Scientist: The target is a STAS domain-containing protein from Streptomyces: MSLDGAVTTSRDAGAVTDGQVGGRLPDRTAVARYEAHGTGVVVAHGSYDMQTVAPLATALGTAAEKYRKVVLDVSGVTFADSSFLNLLILTHRTTDLRLAGPTPQVKRILEITGVDTVLEVRETVEDAAAC

The starting nanobody, numbered sequentially, is: QVQLQESGGGLVQAGGSLRLSCAASGYTSGILAIAWYRQAPGKEREFVAAIKRDGDTIYADSVKGRFTISRDNAKNTVYLQMNSLKPEDTAVYYCAALRVLDKVAYDYWGQGTQVTVSS

The two are predicted to dock like this:
Amino acid sequence: MSLDGAVTTSRDAGAVTDGQVGGRLPDRTAVARYEAHGTGVVVAHGSYDMQTVAPLATALGTAAEKYRKVVLDVSGVTFADSSFLNLLILTHRTTDLRLAGPTPQVKRILEITGVDTVLEVRETVEDAAAC
Amino acid sequence: QVQLQESGGGLVQAGGSLRLSCAASGYTSGILAIAWYRQAPGKEREFVAAIKRDGDTIYADSVKGRFTISRDNAKNTVYLQMNSLKPEDTAVYYCAALRVLDKVAYDYWGQGTQVTVSS
């Protein structure tokens, strides 16, 4: 029996959860990853700026290495600044990145900068993966 | 290299009006939009309104019809006219400039101005 349980230690790579800090609620970000039909899906929750974007960058980088198509589910993203946008732009250079479920706040920064004209944006993960 | 200075905040009764100003200085080439955001205590910073370089305006649904963003190019100043203010509009209001240079996005933020709407 491995005490490392190598599988269990890998969850530090993608998420900040209330279980890590003694039961405190997550108040900024959480990131998860899964696969659907050969497409990598990354799920982002919370507020993203220069100080919070790194776990998402890691998750997107990992997904981009493994999958030709990656969907980022942003339905839980409540604030995003230029750090978030730069991550999307960089990720899109290395994989076919699609966005799913932008909140009104995310829609506004995409619209202001024109990023929504260069990335596929859909209402659901299923739709983003299909296009 | 962009500096933004907000002004015009204060205390106002519900139903009242305020006009915020955002004066921009420094190297302003490449700015795509100047925007207002706000942050109430314990809440996330949220988008309020933006004016793009071409003059197009964008508003959050919660402020449409009550707030108007405008620009005076001669003064390098963007204004947010806030009418029919509600207690839920109470927040620190931030001016932000959004720029893209060499395919890298930048944002520049002012220090914020407090708006307090009493019921």

Colleague: All structures and binding effects here are computed predictions, not laboratory measurements.

Scientist: What happens on mutating the binder's lysine 103 to arginine, in CDR3?

Colleague: Lys103 only grazes the target's Asn86, Ile89 and Arg93. The modelled interaction is essentially unchanged, so the starting design remains the current lead. Arginine keeps a positive charge near the similarly charged Arg93.

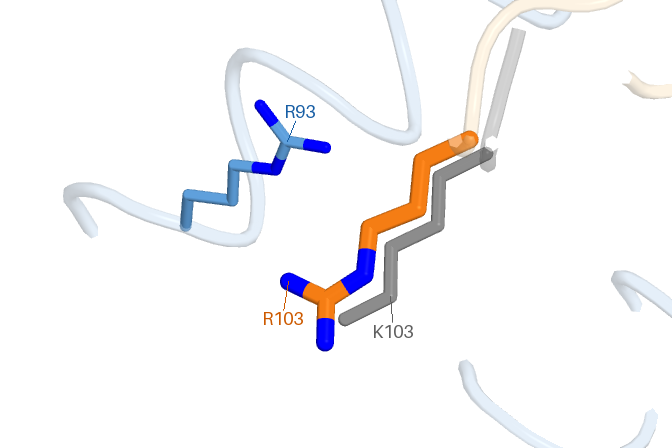
Lysine 103 (gray) to arginine (orange), with target Arg93 (blue). Dashes in these pictures mark polar contacts in a single prediction; some don't hold up in repeat predictions, and the text doesn't count them.

Scientist: And aspartate 107 to asparagine, in the same loop?

Colleague: Asp107 rests against target Ser82, hydrogen bonding to its backbone and side chain, close to the target's negative Asp81. The modelled interaction gets weaker, so aspartate stays. The variant has no reliable pose, leaving the loss unexplained.

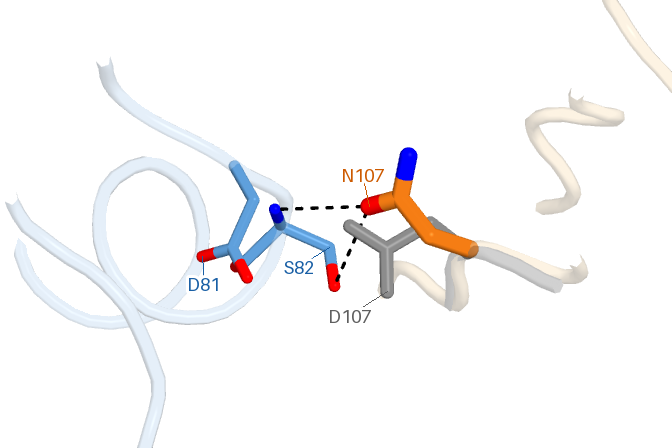
Aspartate 107 to asparagine, with target Asp81 and Ser82.

Scientist: What about lysine 103 to serine?

Colleague: This removes the long side chain skimming target Asn86, Ile89 and Arg93. Predicted binding holds steady, and the mutation is not kept. Serine is just as loosely engaged, suggesting this position contributes little.

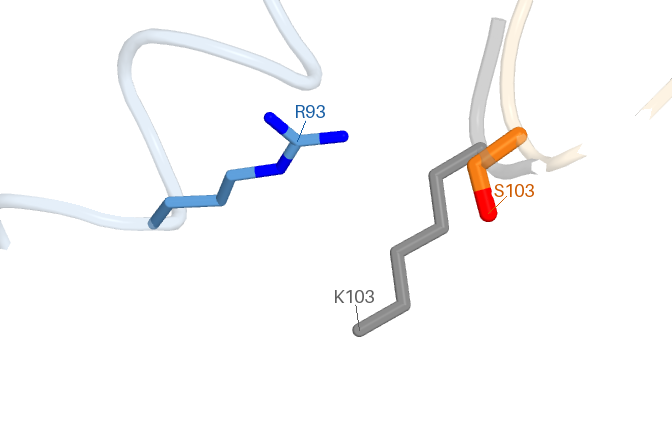
Lysine 103 to serine, with target Arg93.

Scientist: How does alanine 105 to phenylalanine fare?

Colleague: Ala105, in CDR3, touches target Ser82 and makes a backbone hydrogen bond to Asn86. The modelled interaction gets much stronger, and this variant becomes the current lead. Phenylalanine keeps those contacts and also packs against target Leu85, Asn86, Thr113 and Val115. Its ring probably fills a largely hydrophobic pocket that alanine cannot reach.

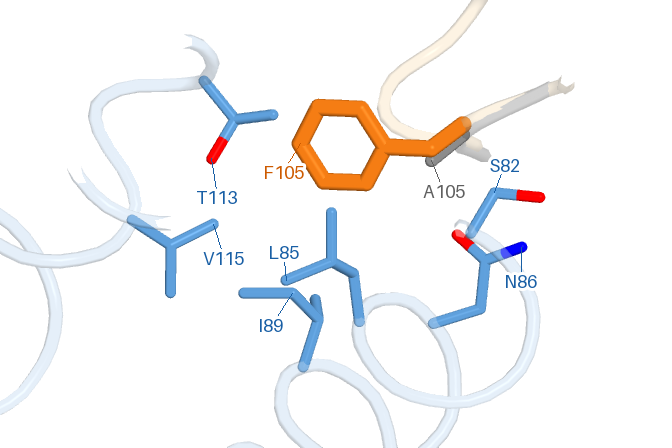
Alanine 105 to phenylalanine, with target Ser82, Leu85, Asn86, Thr113 and Val115.

Scientist: What does isoleucine 58 to valine do in CDR2?

Colleague: Ile58 lies against target Arg108 and Ile112. The modelled interaction hardly changes, and isoleucine stays. The shorter valine only brushes Arg108, so the lost packing seems to be worth little.

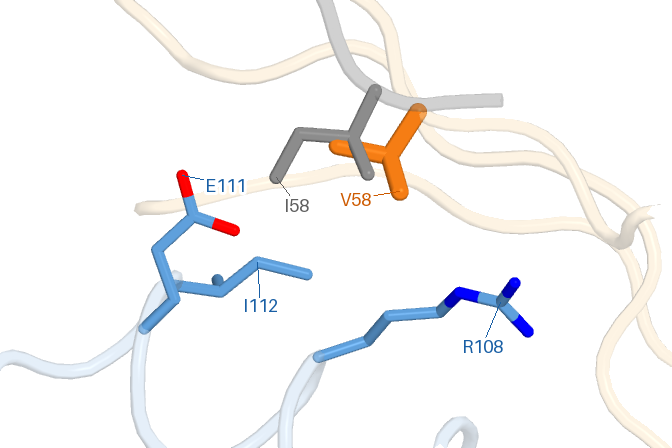
Isoleucine 58 to valine, with target Arg108, Glu111 and Ile112.

Scientist: And aspartate 107 to histidine?

Colleague: Asp107 still hydrogen bonds to target Ser82, beside Asp81. Here the modelled interaction strengthens, and His107 joins Phe105 in the current lead. Histidine packs against both target residues and keeps the hydrogen bonds involving backbone, while binder Leu98 gains contact with target Ile112. Relieving charge repulsion may help, but asparagine also removes the charge, so the ring's fit probably matters too.

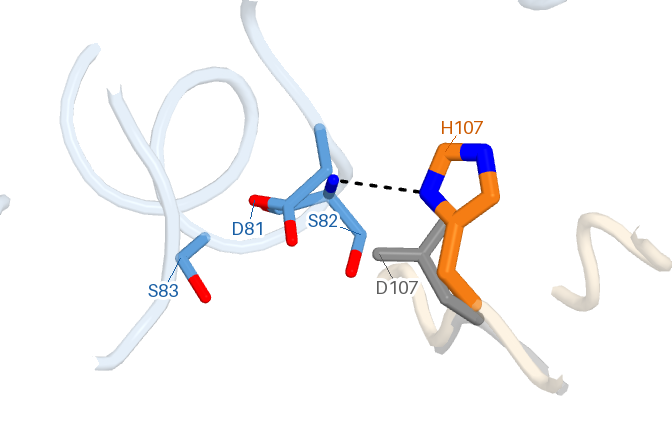
Aspartate 107 to histidine, with target Asp81, Ser82 and Ser83.

Scientist: What follows from changing phenylalanine 105 to alanine now?

Colleague: The ring contacts target Ser82, Leu85, Asn86, Thr113 and Val115. Without it the modelled interaction is far weaker, so Phe105 stays. Alanine touches Ser82 and makes backbone hydrogen bonds to Ser82 and Asn86, and binder His107 reaches target Ile109. These apparently cannot make up for the vacated pocket.

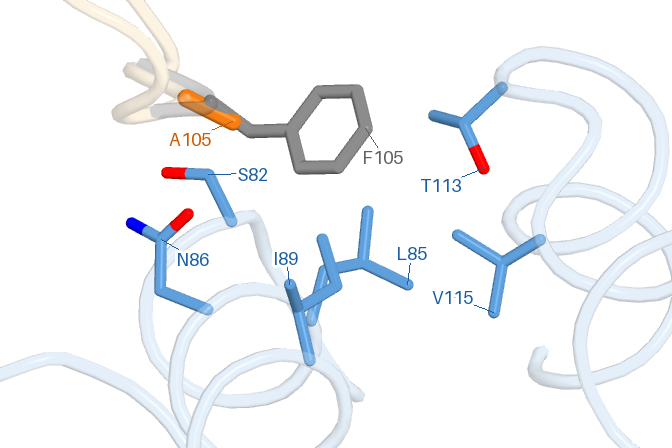
Phenylalanine 105 to alanine, with target Ser82, Leu85, Asn86, Thr113 and Val115.

Scientist: How about lysine 52 to tyrosine, in CDR2?

Colleague: Lys52 makes glancing contact with target Glu111 and Ile112. The modelled interaction weakens sharply, and lysine stays. Tyrosine presses against target Arg108 and Ile112, and the binder shifts. Its Asp54 and Asp56 gain salt bridges to Arg108, but its Phe47 loses contact there and trades a backbone hydrogen bond to target Gln105 for packing. The bulky ring may force a poorer overall fit.

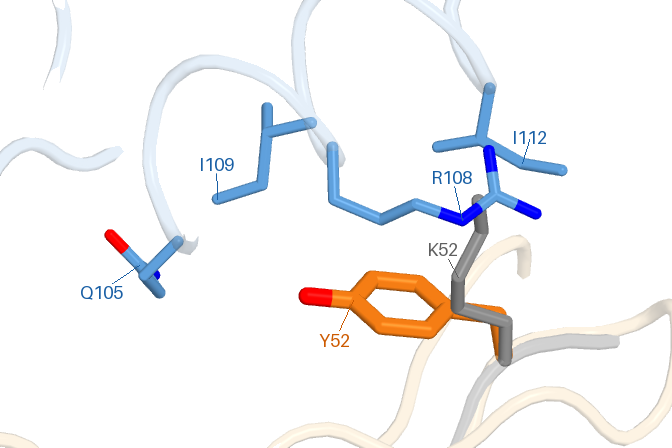
Lysine 52 to tyrosine, with the old binder overlaid on the new pose and target Gln105, Arg108, Ile109 and Ile112.

Scientist: And isoleucine 58 to aspartate?

Colleague: In the current lead, Ile58 touches target Glu111 and Ile112. The mutation gives a stronger modelled interaction and is carried forward. Aspartate forms a salt bridge with target Arg108, probably worth more than the packing isoleucine or valine offers. Binder Ala33 and Lys52 also settle against Ile112, and binder Tyr37 hydrogen bonds to target Gln105 as Phe47 loses its backbone bond there.

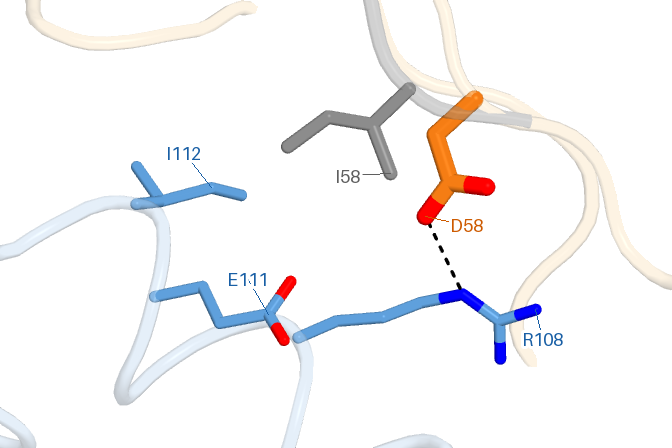
Isoleucine 58 to aspartate, with target Arg108, Glu111 and Ile112.

Scientist: What about histidine 107 to aspartate in this background?

Colleague: His107 sits against target Asp81 and Ser82, hydrogen bonding to the latter. The modelled interaction gets weaker, so histidine is retained. Aspartate keeps these contacts and even adds a hydrogen bond to Ser82, but its negative charge beside Asp81 likely costs more than that bond returns.

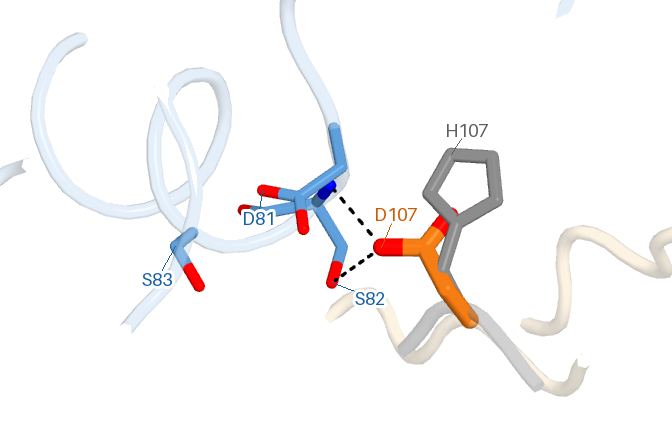
Histidine 107 to aspartate, with target Asp81, Ser82 and Ser83.

Scientist: In CDR1, what does serine 29 to phenylalanine do?

Colleague: Ser29 has no consistent contact with the target. Predicted strength stays about level, and the current lead stands. Phenylalanine finds no lasting partner either, presumably because it lies too far away.

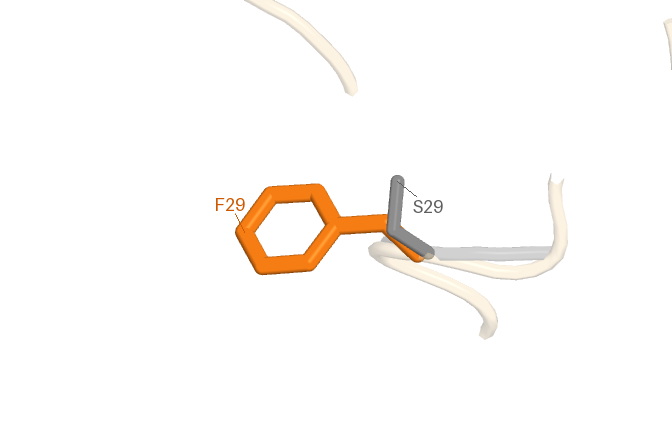
Serine 29 to phenylalanine, with no target residue near enough to draw.

Scientist: And tyrosine 106 to phenylalanine, in CDR3?

Colleague: Tyr106 only skims target Ser82. There is no appreciable change in the modelled interaction, so tyrosine stays. Phenylalanine makes the same faint contact, suggesting the hydroxyl adds little.

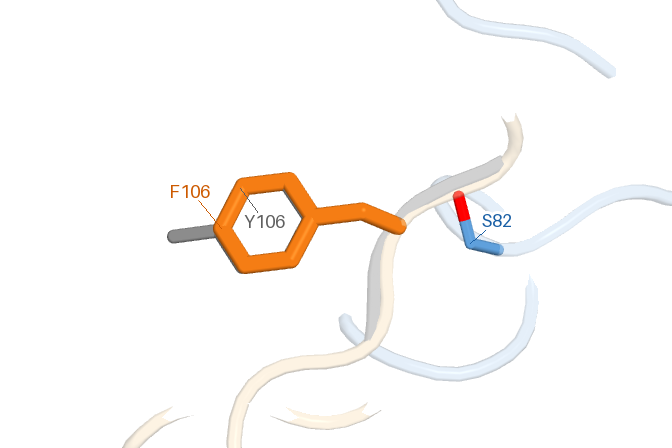
Tyrosine 106 to phenylalanine, with target Ser82.

Scientist: How does leucine 32 to histidine fare?

Colleague: Leu32, in CDR1, leans on target Thr113. The modelled interaction becomes much weaker, and leucine is kept. Histidine instead touches target Ile112 and hydrogen bonds to its backbone. Binder Ala33 and Lys52 lose Ile112, and binder Asp58 ends up near the target's negative Glu111. A polar ring here seems to disturb the surrounding packing.

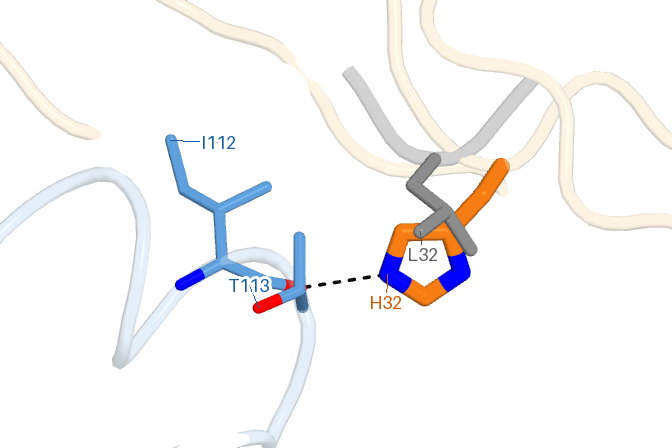
Leucine 32 to histidine, with target Ile112 and Thr113.

Scientist: What about phenylalanine 105 to threonine?

Colleague: Phe105 nestles among target Ser82, Leu85, Thr113 and Val115, with a backbone hydrogen bond to Asn86. A far weaker modelled interaction results, and the variant is set aside. Threonine retains only the Ser82 contact and the backbone bond, and the binder shifts position. It is probably too short to fill the pocket.

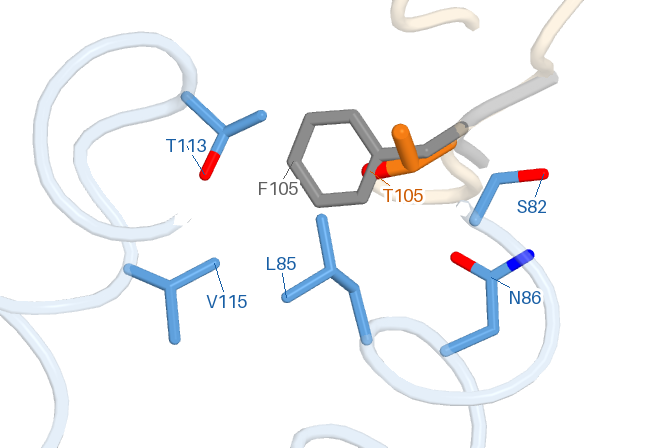
Phenylalanine 105 to threonine, with target Ser82, Leu85, Asn86, Thr113 and Val115.

Scientist: And phenylalanine 105 to alanine, with Asp58 now present?

Colleague: The ring starts in that same pocket. Again the modelled interaction weakens greatly, and the current lead stands. Alanine preserves the backbone bond but loses target Leu85, Thr113 and Val115, while binder Lys52 leaves target Ile112. Asp58 apparently cannot compensate.

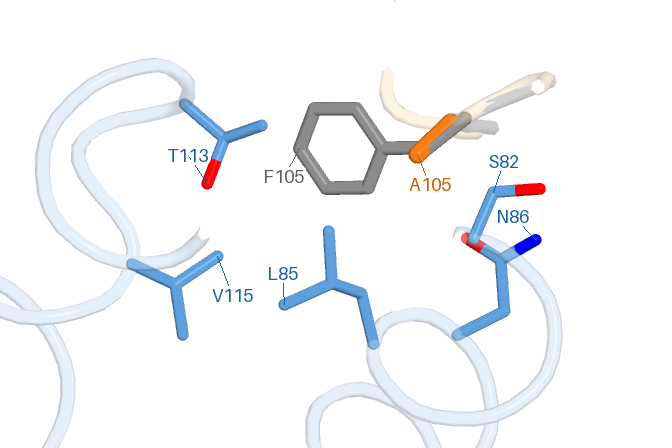
Phenylalanine 105 to alanine, with target Ser82, Leu85, Asn86, Thr113 and Val115.

Scientist: What does lysine 52 to tryptophan do?

Colleague: Lys52 now rests against target Ile112. The modelled interaction gets much weaker, so lysine remains. No dependable pose emerges to show why, though together with tyrosine this suggests little room for a large ring.

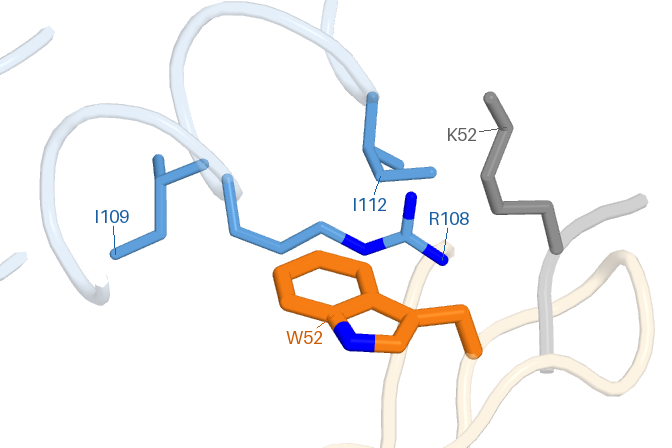
Lysine 52 to tryptophan, with target Arg108, Ile109 and Ile112.

Scientist: And phenylalanine 105 to asparagine?

Colleague: This replaces the ring touching target Ser82, Leu85, Thr113 and Val115. The modelled interaction is far weaker, and the mutation is dropped. The pose is too uncertain to assign contacts, but a small polar amide plausibly suits this pocket poorly.

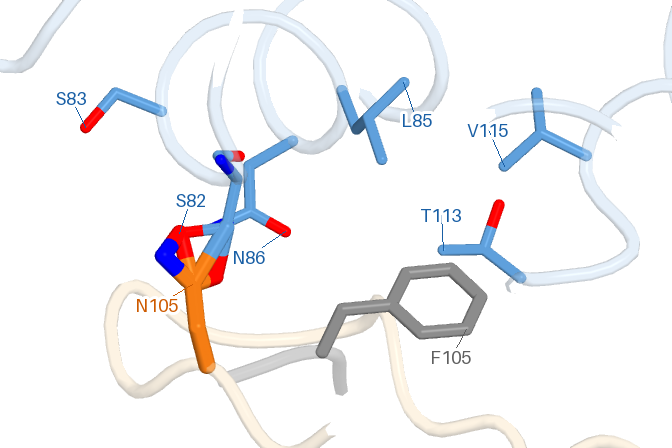
Phenylalanine 105 to asparagine, with target Ser82, Leu85, Asn86, Thr113 and Val115.

Scientist: Which variant ranks best overall?

Colleague: The one combining alanine 105 to phenylalanine, aspartate 107 to histidine and isoleucine 58 to aspartate. Its interface is confidently predicted, and its modelled interaction is much stronger than the starting design's: QVQLQESGGGLVQAGGSLRLSCAASGYTSGILAIAWYRQAPGKEREFVAAIKRDGDTDYADSVKGRFTISRDNAKNTVYLQMNSLKPEDTAVYYCAALRVLDKVFYHYWGQGTQVTVSS

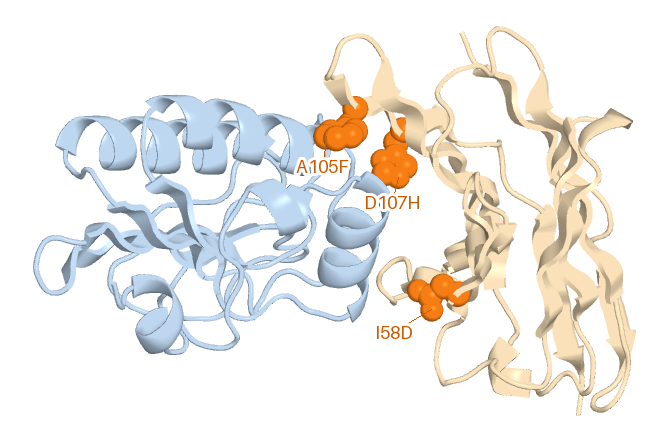
The final complex, with the target pale blue, the binder pale orange and side chains that differ from the start as orange spheres.

Scientist: So what does this target want from a binder?

Colleague: Above all, the predictions favor a large hydrophobic side chain, here phenylalanine, at binder position 105, reaching target Leu85, Thr113 and Val115. They also favor histidine at 107 against target Asp81 and Ser82, aspartate at 58 paired with target Arg108, leucine at 32 on target Thr113, and slender lysine at 52 beside target Ile112.

The binder's framework supplies further contacts, though no variant tests them. Tyr37, Arg45 and Trp109 gather around target Phe79, Arg45 forms a salt bridge with target Asp49, and Phe47 lies against target Arg108.

The predictions argue against small or polar residues at binder position 105, aspartate or asparagine at 107, large aromatics at 52 and histidine at 32. The mutations tried at 29, 103 and 106, which have little or no target contact, make little predicted difference.